The binder covers a surface of the YubB ferredoxin-like domain-containing protein from Bacteroidota where a helix lies beside strands, presenting nonpolar and aromatic side chains among charged ones. The starting design, an 81-residue minibinder, lays its second helix on this surface, while its C-terminal loop meets a loop of the target. All structures and binding outcomes here come from computed models of the complex, and none is measured.

Target sequence: MADWCYNNVLFEGEYLLILQIKELFVLMAEKEKQEKKGQLPDWIKADEGYFFDICWDECDTLTYQTKYRPNINRLAEIANEYDCHFECQYEELANGRYGKATYIEGIFEHIYLEAKDFQKIHFDENTDQYHFEGETYESQNDLLEMMLERKITGLMNNNQNPPS

Starting binder sequence: DDEELRRIVASALRQLARLADRDGDEDLVQDNIIVLLFAYKKRSGNDPDAVRAVLSSVFDPDAQEYLFNVVFNGGASRRRR

Each candidate makes substitutions in the incumbent, the best binder so far, and is compared with it.

## Candidate 1: L19→R

Given L19→R, the binder will likely bind the target about as well as before. L19, in its first helix, has no steady target contact. Arginine reaches far enough to form a hydrogen bond with target Y112 and a salt bridge with E114. Such polar contacts may only repay the cost of displacing water. The starting design remains the incumbent.

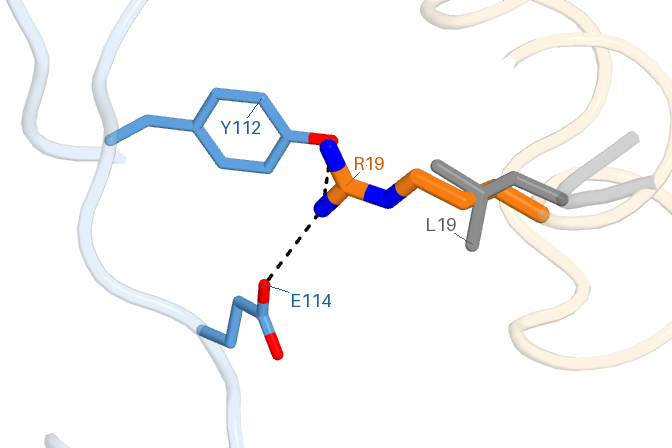
L19→R beside target Y112 and E114, with the old side chain gray, the new one orange and target residues blue. Only one of the repeated predictions is pictured each time, with dashes for its possible hydrogen bonds; the description keeps to bonds found in a majority of the models.

## Candidate 2: A76→D

The predicted effect of A76→D is to improve binding. This alanine in the binder's C-terminal loop has no steady partner. Aspartate forms a salt bridge with target R74, a hydrogen bond with N73, and backbone hydrogen bonds with K45 and D47, while binder I34 gains contact with target N73. These gains apparently outweigh the nearby negative charge of target E48. The substitution is kept.

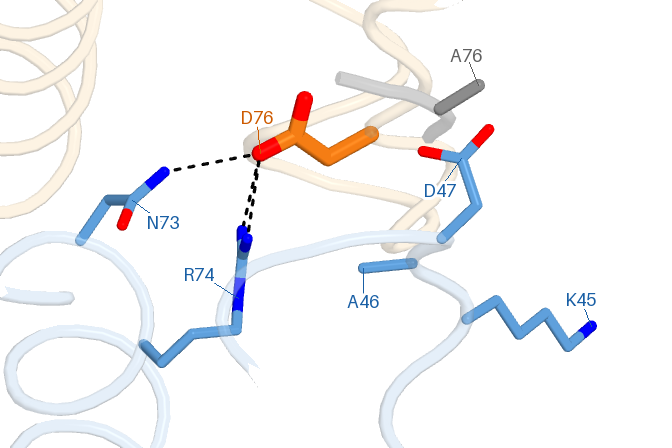
Binder A76→D with target K45, A46, D47, N73 and R74.

## Candidate 3: V35→A

The V35→A mutant is predicted to be affinity-enhancing. Valine, in the second helix, touches target I72, N73, A76, Y103 and F108, of which alanine retains only F108. Binder F38, however, now rests against target N80. The smaller residue may let the helix settle more comfortably. This candidate becomes the incumbent.

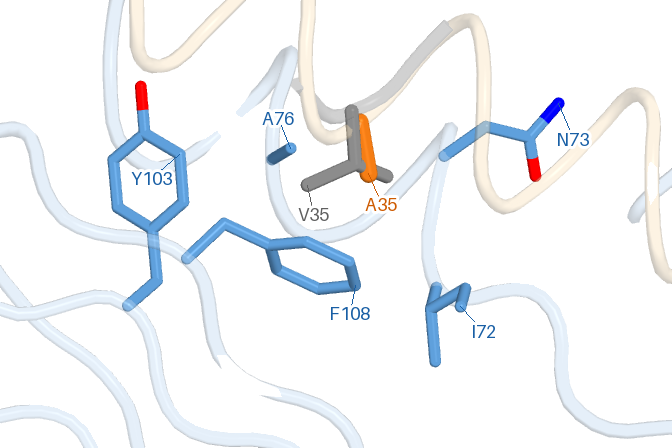
V35→A among target I72, N73, A76, Y103 and F108.

## Candidate 4: R43→K

When R43→K enters the incumbent, predicted binding is essentially unchanged. Arginine, late in the second helix, only grazes target E105, G106 and I107. Lysine keeps the positive charge and donates a hydrogen bond to the backbone of target E105, with no evident benefit. It is not adopted.

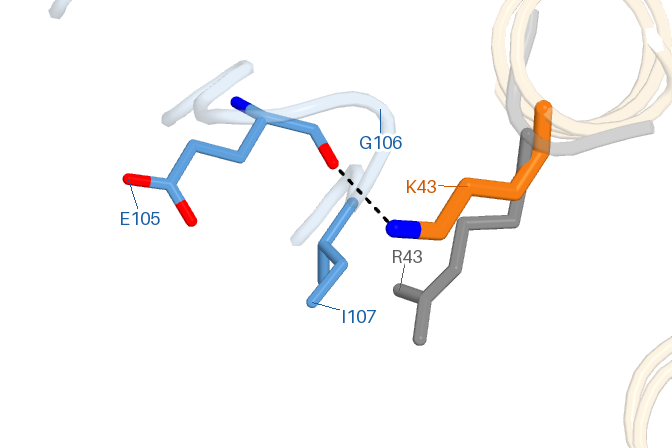
R43→K beside target E105, G106 and I107.

## Candidate 5: R43→N

The R43→N change is computed to be about neutral for binding. Asparagine replaces arginine's glancing contacts by lying against target G106 and hydrogen-bonding to its backbone, and binder K42 gains a hydrogen bond to the backbone of target N80. Position 43 seems to need neither length nor charge. The incumbent stands.

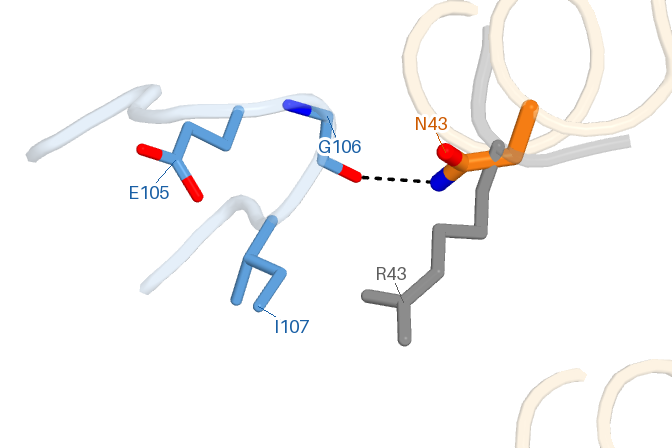
R43→N beside target E105, G106 and I107.

## Candidate 6: N32→Q

With N32→Q, the binder will likely bind far worse. Asparagine, in the second helix, contacts target H110 and hydrogen-bonds to it. Glutamine carries the same amide one carbon farther out, which might disturb that pairing, but the variant cannot be placed reliably on the target, so the cause is uncertain. It is discarded.

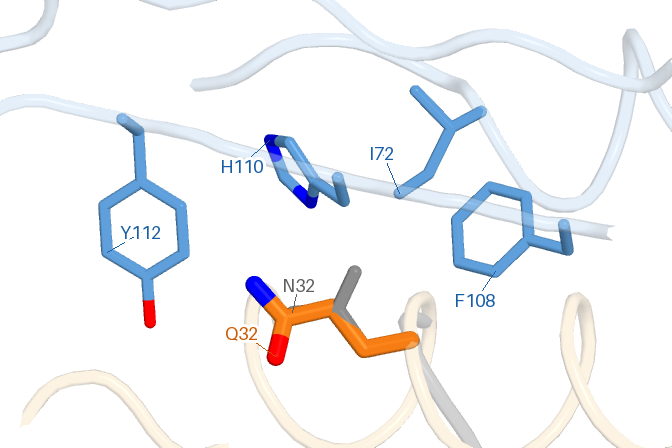
N32→Q, laid onto the incumbent's pose, with target I72, F108, H110 and Y112.

## Candidate 7: G74→H + S77→K

What G74→H + S77→K does to modelled binding is improve it. In the binder's loop, G74 scarcely reaches target K45 and E77. Histidine sets its ring against target W43 and E77, hydrogen-bonds to E77, and pairs backbone to backbone with K45. Binder K77 lies against target D47, losing the hydrogen bond that serine made. The histidine contacts are suggestive, but neither substitution is tested alone. Both are carried forward.

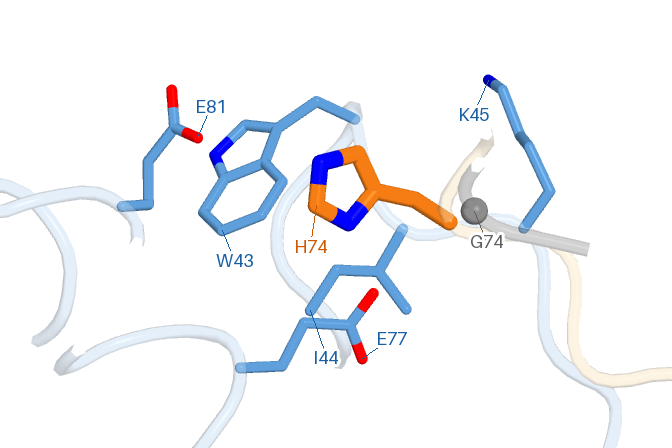
Binder G74→H with target W43, I44, K45, E77 and E81.

## Candidate 8: G75→I

The prediction classes G75→I as strongly affinity-reducing. This loop glycine only brushes target K45, and the variant has no dependable bound arrangement. A bulky, branched residue may crowd the site or prevent the backbone shape needed between binder H74 and D76. Glycine stays.

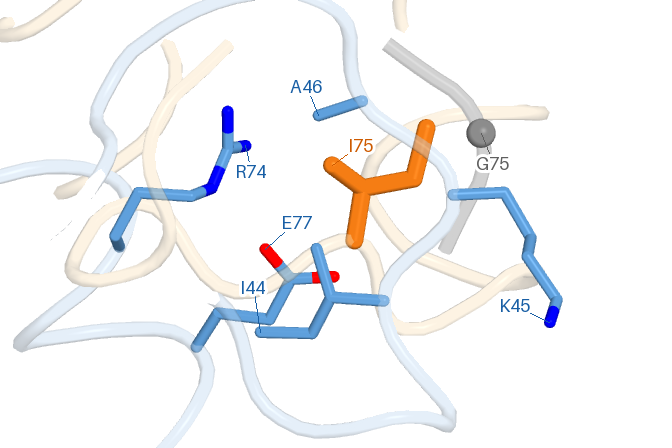
G75→I, laid onto the incumbent's pose, with target I44, K45, A46, R74 and E77.

## Candidate 9: A35→M + F38→N

When A35→M + F38→N is introduced, predicted binding is greatly weakened. In the incumbent's second helix, A35 touches target F108, and F38 covers target A76, E77 and N80. The variant's position on the target is unresolved. Methionine may overfill a tight space, and asparagine gives up a broad nonpolar face, but this pair cannot separate the effects. Neither is kept.

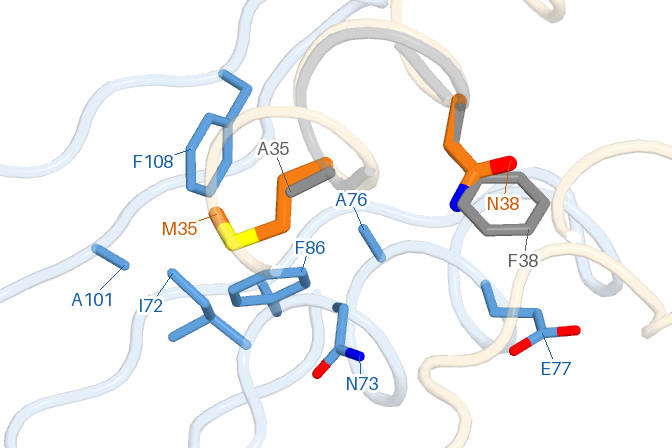
A35→M + F38→N, laid onto the incumbent's pose, with target residues including I72, A76, E77 and F108.

## Candidate 10: D27→L + N32→L + D76→H

The D27→L + N32→L + D76→H change is expected to hurt binding badly. In the second helix, L27 still touches target R69 but loses the salt bridge, and L32 meets target I72, F108 and H110 without the hydrogen bond to H110. In the loop, H76 hydrogen-bonds to target E77 but forfeits the R74 salt bridge and the backbone bonds to K45 and D47. Binder L28 also leaves target H110 and Y112. The lost polar pairings plausibly matter, though no one substitution can be blamed. All are rejected.

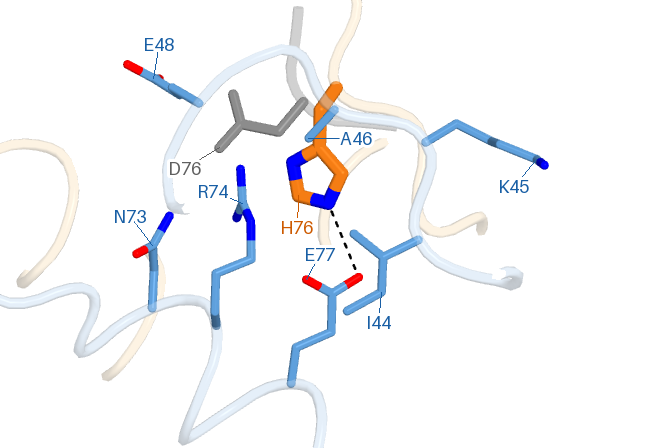
Binder D76→H with target residues including K45, A46, R74 and E77.

## Candidate 11: D76→E

If given D76→E, the binder will likely bind far more weakly. Glutamate preserves the charge yet merely skims target K45. The salt bridge to target R74 and the backbone bonds disappear, and binder R78 loses its hold on target D47 and E48. The loop apparently depends on aspartate's shorter reach, so D76 is retained.

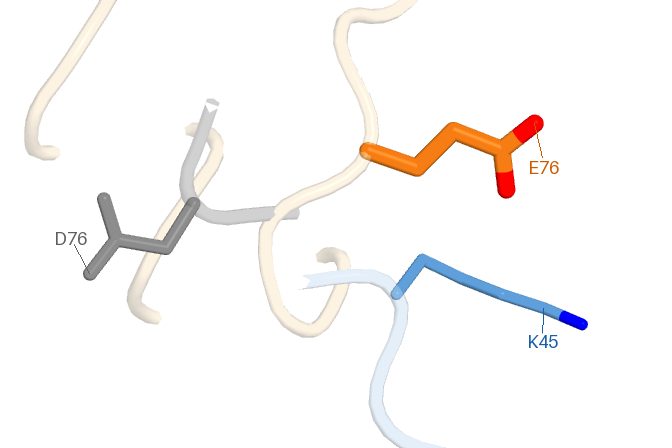
D76→E near target K45, with the old binder laid onto the new pose.

## Candidate 12: F38→N

The computed effect of F38→N alone is to reduce binding sharply. Phenylalanine lies across target A76, E77 and N80, with a backbone hydrogen bond to Y103, whereas the variant yields no trustworthy complex. A small amide probably cannot replace the ring's packing. This substitution could account for candidate 9 by itself, leaving the methionine's effect unknown. F38 stays.

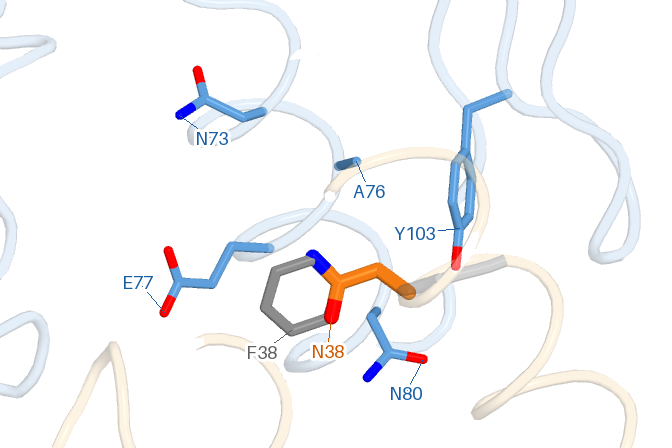
F38→N, laid onto the incumbent's pose, with target N73, A76, E77, N80 and Y103.

## Candidate 13: I34→A + F38→L + K42→E

The I34→A + F38→L + K42→E mutant is predicted to be strongly affinity-reducing. All three lie in the second helix. Alanine shortens the side chain touching target N73, leucine replaces the ring on the target helix, and glutamate reverses the charge paired with target D83. Any could contribute, and no reliable bound model distinguishes them. The incumbent is unchanged.

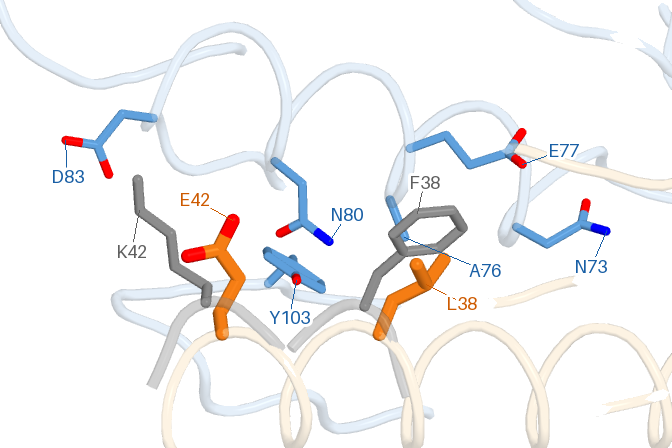
F38→L + K42→E with target N73, A76, E77, N80, D83 and Y103.

## Candidate 14: L36→F

When L36→F is introduced, expected binding stays about the same. Leucine, in the second helix, hardly meets target F108, while phenylalanine packs against it. Binder A39 gains contact with target I107, but binder D31 leaves target I72 and binder D23 approaches the like charge of target E114. Gains and losses may cancel, and leucine is retained.

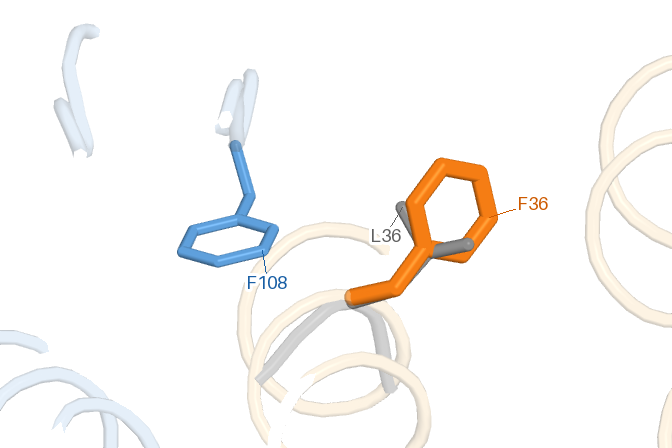
L36→F beside target F108.

## Candidate 15: N32→E + A39→G + V70→T

The N32→E + A39→G + V70→T change is predicted to help binding. In the second helix, E32 preserves the contacts with target F108 and H110, including the H110 hydrogen bond, while G39 loosens contact with target Y103 and G106. In the fourth helix, T70 grazes target R74 and E77 as valine did. Binder H74 gains a hydrogen bond to target E81. Binder D76 moves clear of target E48's like charge but loses its packing with R74 and backbone bond to D47.

These contacts do not clearly explain the gain, and no substitution is isolated. Since glutamate is accommodated here, length alone is unlikely to explain glutamine's result. All three are kept.

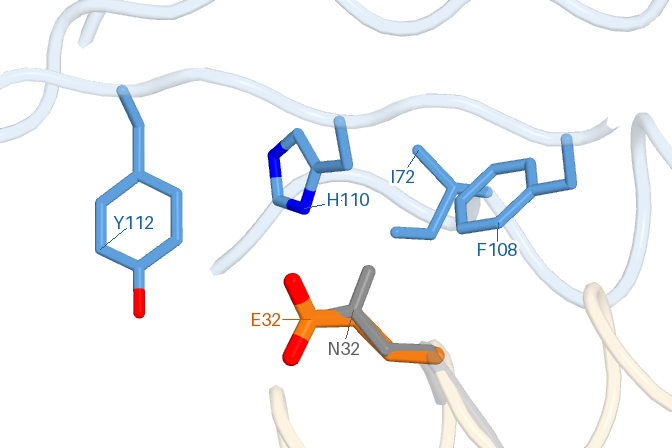
N32→E with target I72, F108, H110 and Y112.

## The resulting design and its interface

Candidate 15 is the best overall, with far better predicted binding than the start. It carries N32→E + V35→A + A39→G + V70→T + G74→H + A76→D + S77→K.

Final binder sequence: DDEELRRIVASALRQLARLADRDGDEDLVQDEIIALLFGYKKRSGNDPDAVRAVLSSVFDPDAQEYLFNTVFNHGDKRRRR

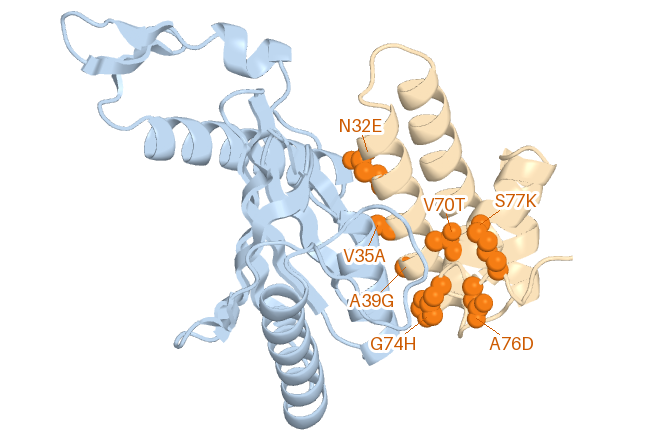
The final complex, with the target pale blue, the binder pale orange and side chains that differ from the start as orange spheres.

The predictions favor a second helix with an aromatic F38 against the target helix and a small A35 against target F108, supported by nonpolar binder L28 and I34. Around them, binder D25, D31 and K42 pair with the opposite charges of target R97, R69 and D83, respectively. Binder position 32 hydrogen-bonds to target H110 as asparagine or, in the best combination, glutamate. In the binder's loop, the favored arrangement has H74 against target W43 and E77, glycine at 75 and aspartate at 76, although that aspartate is not among the final model's steady contacts.

The added contacts tried at binder positions 19, 36 and 43 bring no clear predicted benefit. The models argue against glutamine at 32, a small polar residue at 38, branched bulk at 75 and glutamate at 76, and against giving up several polar pairings at once.